# Fitting a nanobody to a helical patch on an Mth938-like protein

A helical surface that mixes oily and charged side chains poses a double problem: a binder has to cover the hydrocarbon while leaving the nearby polar groups with partners or with water. Here that surface belongs to an Mth938-like domain-containing protein from Alphaproteobacteria, and the binder is a 113-residue nanobody. All structures and outcomes below come from a structural model, so they are plausible predictions that no experiment has checked.

Target sequence: MSDDQLHLPGQYAIDSYGNGGFRFADMSHKGSLLILPAAMSNWPVKDGDELIETQFTKIIEQADSIDILVLGMGDKMYIPPKPIRQMCKQAGIVIEFMSTSNAVRTYNVLLDEQRRIAAALIAIE

Starting nanobody: DVQLQASGGGSVQAGGSLRLSCVASQNLGNNYGVGWYRQVPGSQRERVALIVWSIILYAGSVEGRFTISRDNAKNSIYLQMNNLKPEDSAVYYCRAKNGRSYWGQGTQVTVSS

Residues are numbered sequentially along each chain, without an antibody numbering scheme.

At the start, the binder's CDR2 residues V52, W53, I55 and L57 cover a patch around the target's I60 and M87. Binder Y37 and R95 engage target D64, and binder R47 hydrogen-bonds to the backbone of target E61. The backbones of binder N30 and W53 bond to target Q90, while CDR3 lies along target K89, A91 and G92.

Every substitution is in the binder. Each mutant is made from, and compared with, the reference, meaning the best design so far.

## 1. I55V

In CDR2, I55 rests against the target's M87, and valine shortens it by one carbon. The mutant is expected to be a weaker binder than the reference.

The model cannot place it on the target with confidence, so there are no new contacts to read. A shorter branched side chain may simply fall short of the hydrophobic patch.

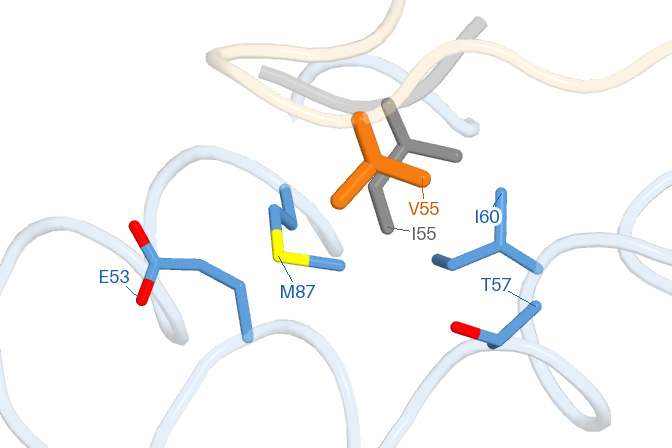
I55V near target E53, T57, I60 and M87, with the old side chain in gray, the new one in orange and target residues in blue. Dashes in these pictures mark polar contacts in a single prediction; the text follows the consensus of the predictions, so the two can differ.

## 2. I55M

The same isoleucine, whose partner is target M87, becomes methionine. This mutant outperforms the reference in silico by a wide margin, and I55M is carried forward.

M55 keeps M87 and also reaches target T57 and I60. A longer, unbranched, flexible chain probably follows this surface better than isoleucine can. Binder S54 gains a hydrogen bond to target E53, while three binder residues each give up a contact: V52 with I60, W53 with E53, and N98 with K89.

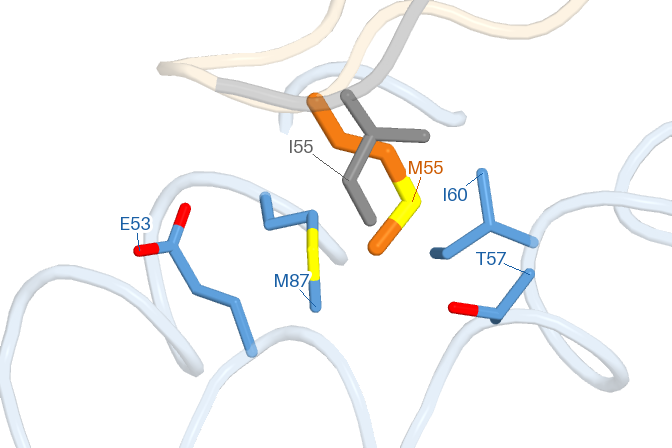
I55M with target E53, T57, I60 and M87.

## 3. Y32W and G33T

Y32 and G33, both in CDR1, only graze target Q90, and both are enlarged here. The pair is far inferior by the score.

No reliable binding geometry emerges. Tryptophan could crowd the loop, or threonine could disturb a backbone that relies on glycine, but the two effects cannot be separated.

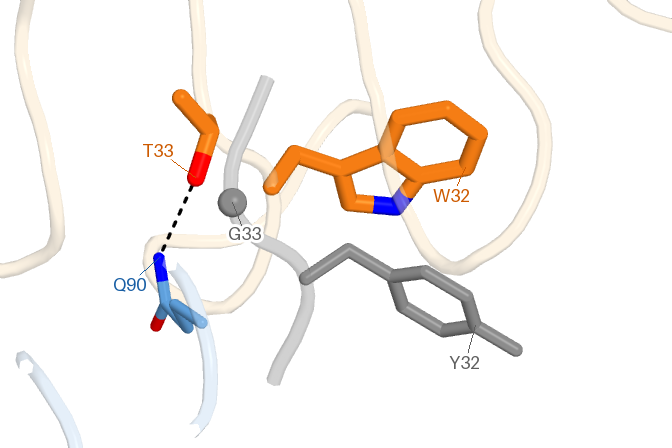
Y32W and G33T with target Q90.

## 4. N30Y and L50D

N30 in CDR1 hydrogen-bonds to target Q90 through its backbone, and L50 in CDR2 brushes target I60. With tyrosine and aspartate in their places, the mutant underperforms in silico.

Y30 keeps the backbone bond, which needs no particular side chain, while D50 has no stable partner on the target. Binder G33 and K97 gain contacts with Q90 and V52 with I60, but R47 loses a hydrogen bond to the I60 backbone. A carboxylate beside the hydrophobic patch is a plausible liability, though neither substitution is tested alone.

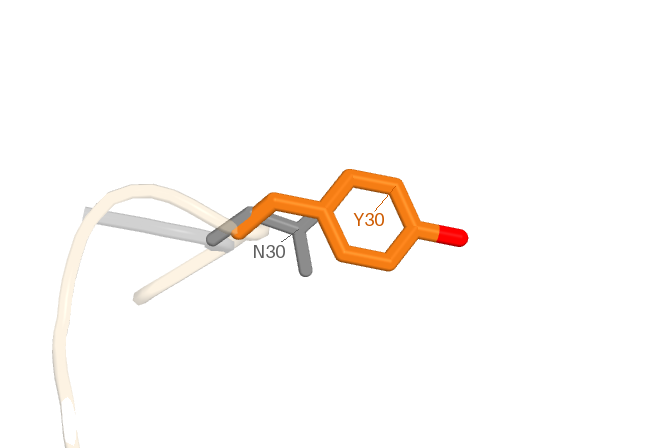
N30Y, with no target residue near enough to be drawn.

## 5. V52N and M55L

V52 sits against target M87, Q90 and A91, and M55 spans T57, I60 and M87. The first turns polar and the second becomes branched. Together they are expected to make a weaker binder.

N52 touches I60 and hydrogen-bonds to the M87 backbone, but leaves Q90 and A91. L55 retains I60 and M87 and loses T57. Binder W53 adds packing against Q90, and R47 loses a salt bridge to target D64. Burying an amide, shortening the reach of position 55, or both may be responsible.

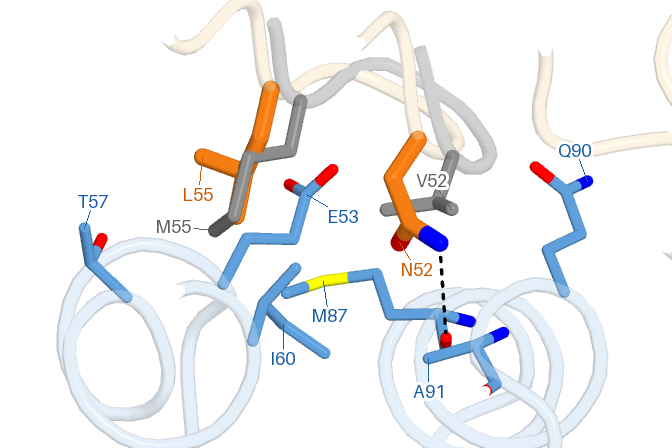
V52N and M55L with target E53, T57, I60, M87, Q90 and A91.

## 6. N31D

N31 in CDR1 makes only glancing contact with target Q90. Aspartate keeps its shape and adds a negative charge. By the score the mutant is level with the reference, which stays in place.

D31 meets Q90 just as lightly. The side chain probably has enough water around it to accommodate the charge.

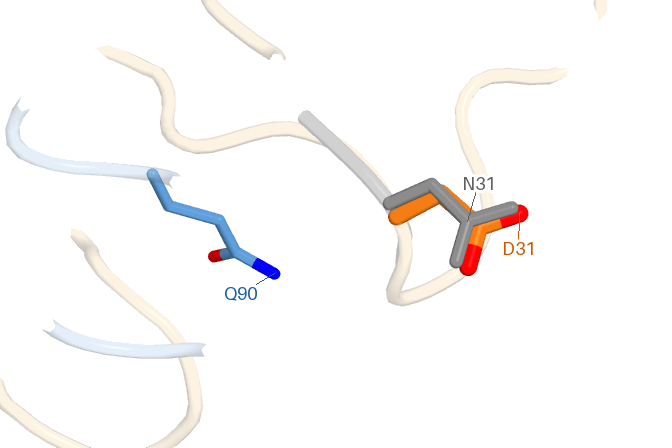
N31D with target Q90.

## 7. L57A

L57 in CDR2 lies against target I60 and E61, and alanine trims it to a methyl group. A much weaker binder is expected.

A57 hardly reaches E61 and no longer meets I60. Binder Y37 and R95 lose their polar bonds to target D64, and K97 leaves A91, although R47 now leans on D64 and the G33 backbone bonds to Q90. The leucine's bulk may both cover the target and hold the nanobody at an angle that suits the D64 bonds.

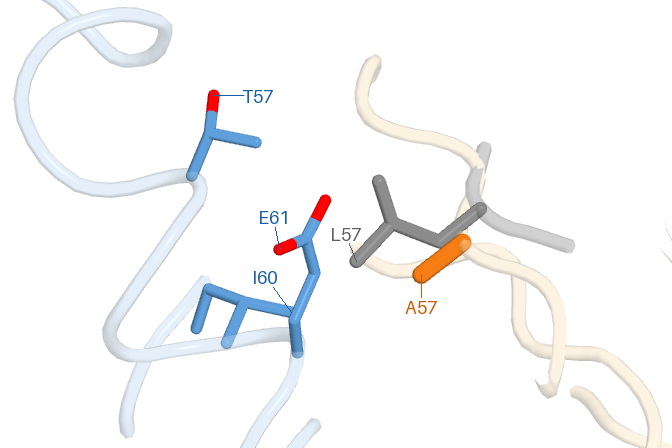
L57A with target T57, I60 and E61.

## 8. Y32D

Y32, at the fringe of target Q90, exchanges its aromatic ring for a small acid. In silico, the mutant underperforms severely.

The model finds no dependable way to dock it. So light a target contact does not explain so large an effect, and the tyrosine may instead support the nanobody's own loops.

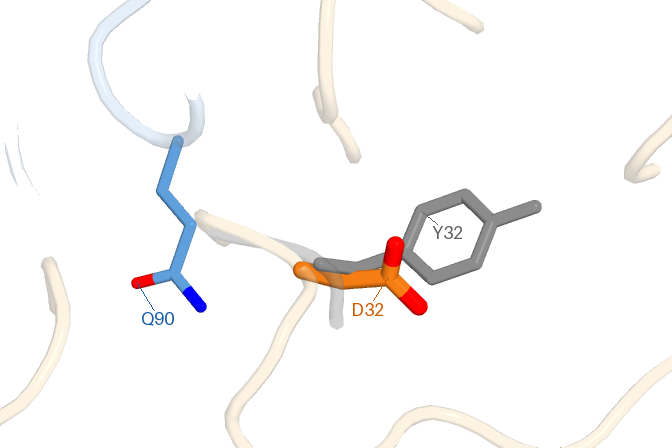
Y32D with target Q90.

## 9. N31T

N31, which skims target Q90, now becomes the beta-branched threonine. The result is markedly inferior by the score.

T31 lightly touches Q86 and Q90, the binder's G33 backbone bonds to Q90, and the salt bridge from binder R47 to target D64 disappears. These shifts give no clear cause. Since aspartate is tolerated, CDR1 may need the shape or backbone preferences that asparagine and aspartate share.

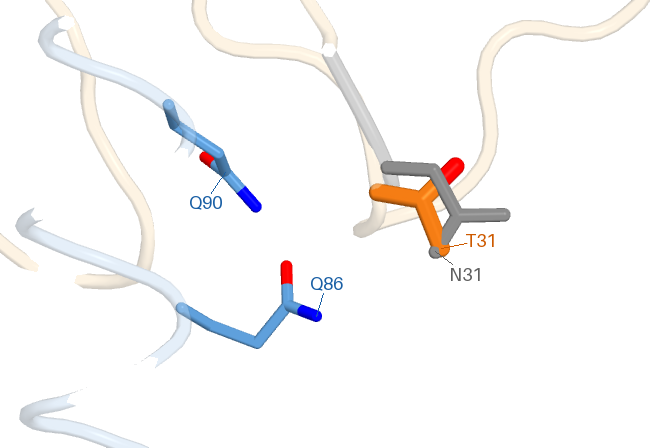
N31T with target Q86 and Q90.

## 10. S54K

S54 in CDR2 hydrogen-bonds to target E53. Lysine puts a long, positively charged chain in its place. Predicted binding is essentially unchanged, and the reference keeps its serine.

K54 forms no lasting contact with the target, despite the nearby acid. The serine's bond therefore seems to be worth little, as is common where water competes for both partners.

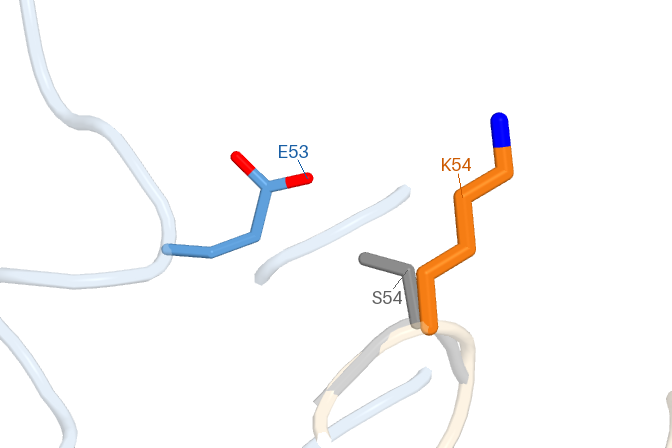
S54K with target E53.

## 11. N98Y

In CDR3, N98 has only a marginal contact with target K89. Changing it to tyrosine gives a mutant that is expected to be a far weaker binder.

Y98 does settle against K89, so the contacts do not account for the loss. Asparagine often suits tight turns, and replacing it may strain this short loop.

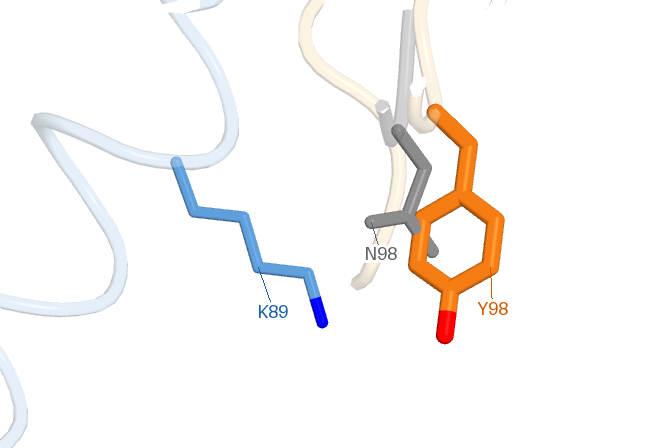
N98Y with target K89.

## 12. L57I

L57, in contact with target I60 and E61, is replaced by its isomer. The mutant performs about as well as the reference in silico and is not carried forward.

I57 holds E61 but loses I60. Taken with the alanine result, this suggests that hydrophobic bulk matters more here than exact branching.

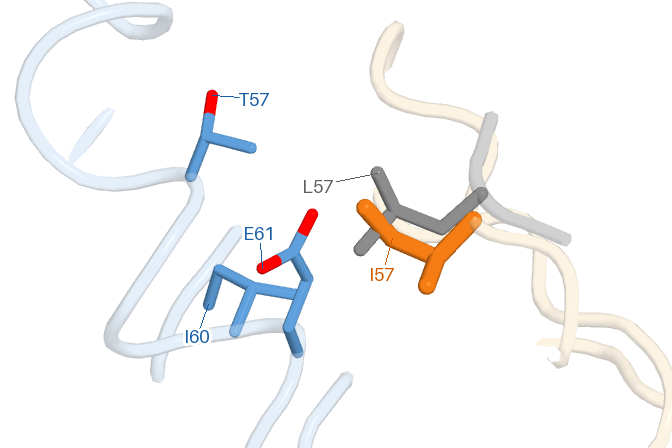
L57I with target T57, I60 and E61.

## 13. N98E

Glutamate replaces N98, placing a negative charge where the asparagine grazes target K89. By the score, this mutant is greatly inferior.

E98 stays only loosely in touch with K89 and forms no salt bridge, while binder R47 loses its bridge to target D64. An aromatic and an acidic replacement both fare badly, which fits a role for asparagine in shaping the loop.

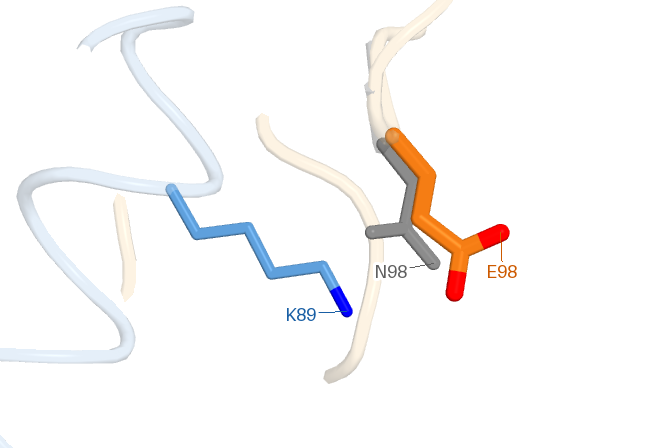
N98E with target K89.

## 14. V52I and N98S

V52, against target M87, Q90 and A91, grows by one carbon, and N98, at the edge of K89, shrinks to serine. The combination underperforms the reference in silico.

I52 adds I60 to its partners, and S98 remains marginal. Binder G33 and W53 gain hydrogen bonds to target Q90 and E53, respectively. However, Y37 and R95 release D64, and R47 releases the I60 backbone. Extra bulk at 52 might wedge the framework away, but losing N98 could also explain the result.

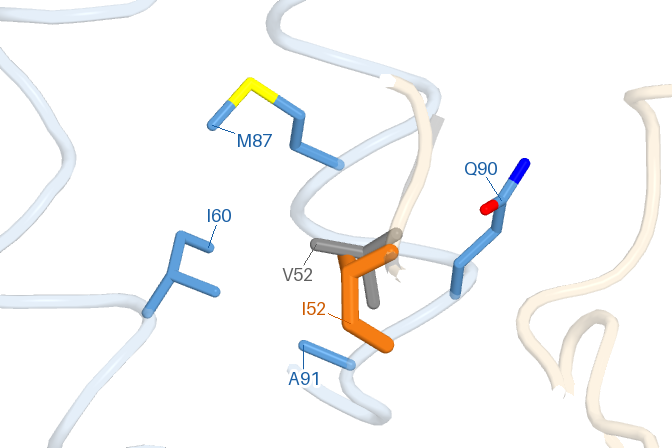
V52I with target I60, M87, Q90 and A91.

## 15. V52A and K97H

V52, which contacts target M87, Q90 and A91, shrinks to alanine. K97 in CDR3, which lies over A91 and G92, becomes histidine. This mutant is expected to be a stronger binder and becomes the reference, carrying both substitutions forward.

A52 keeps the valine's partners with less volume, and H97 rests against Q90 and G92. Binder R47 loses its salt bridge to D64, so that bridge appears dispensable. Alanine may allow a closer approach, or the compact ring may suit the end of the target helix. The credit belongs to the pair.

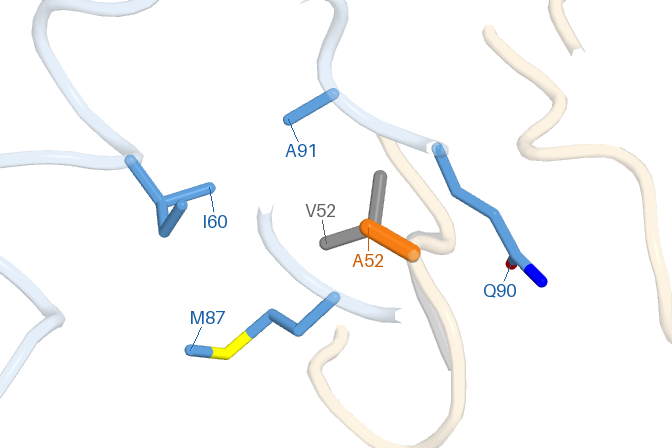
V52A with target I60, M87, Q90 and A91.

## 16. G33L and W53F

G33 only just reaches target Q90. W53 in CDR2 covers P83, Q86 and M87, and its backbone bonds to Q90. With leucine and phenylalanine at these positions, the mutant is far inferior by the score.

Its placement on the target is too uncertain to yield contacts. Leucine may not fit where glycine sat, and the smaller ring may cover less of the helix. Either could be the cause.

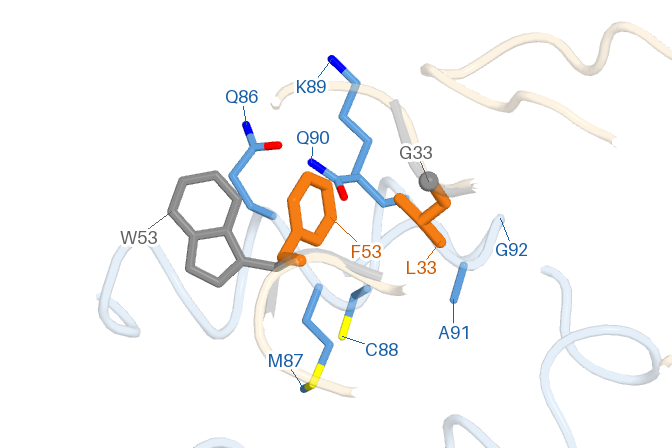
G33L and W53F laid onto the earlier design's pose, with target Q86, M87, C88, K89, Q90, A91 and G92.

## The final design and the target's preferences

The best design overall is mutant 15, which carries V52A, I55M and K97H. It is expected to be a much stronger binder than the starting nanobody, and its interface is modelled with confidence.

Final nanobody: DVQLQASGGGSVQAGGSLRLSCVASQNLGNNYGVGWYRQVPGSQRERVALIAWSMILYAGSVEGRFTISRDNAKNSIYLQMNNLKPEDSAVYYCRAHNGRSYWGQGTQVTVSS

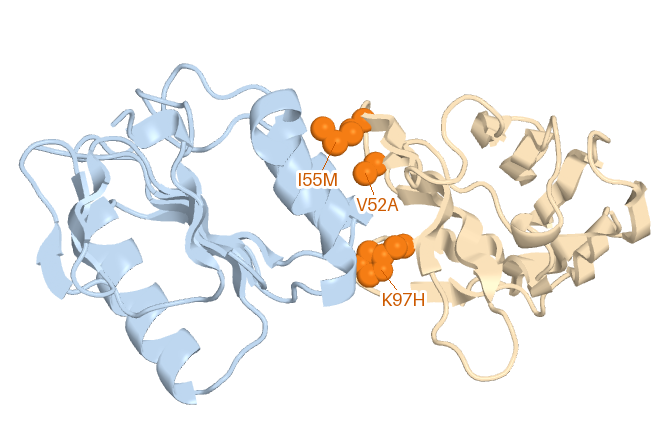
The whole final complex, with the target in pale blue, the binder in pale orange and the side chains that differ from the start as orange spheres.

The predictions favor nonpolar coverage of the target's I60 and M87 by CDR2. The clearest preference is for long, flexible methionine at binder position 55, which also reaches target T57 and E53. Position 57 needs the bulk of leucine or isoleucine against E61. Tryptophan 53 covers P83, Q86 and M87 in the best design, and alanine at 52 is favored together with histidine at 97, both near Q90.

Around this core, the favored designs keep binder Y37 and R95 bonded to target D64, R47 bonded to the target backbone, and the N30 and W53 backbones bonded to Q90. Position 54 accepts serine or lysine, and position 31 accepts asparagine or aspartate.

The predictions argue against shortening positions 55 or 57, placing threonine at 31, and replacing Y32 or N98, even though these two hardly meet the target. Enlarging G33 and adding a charge at 50 also look unfavorable, but each is seen only alongside another substitution. On this surface, an added contact or an opposite charge nearby is not enough on its own to improve predicted binding.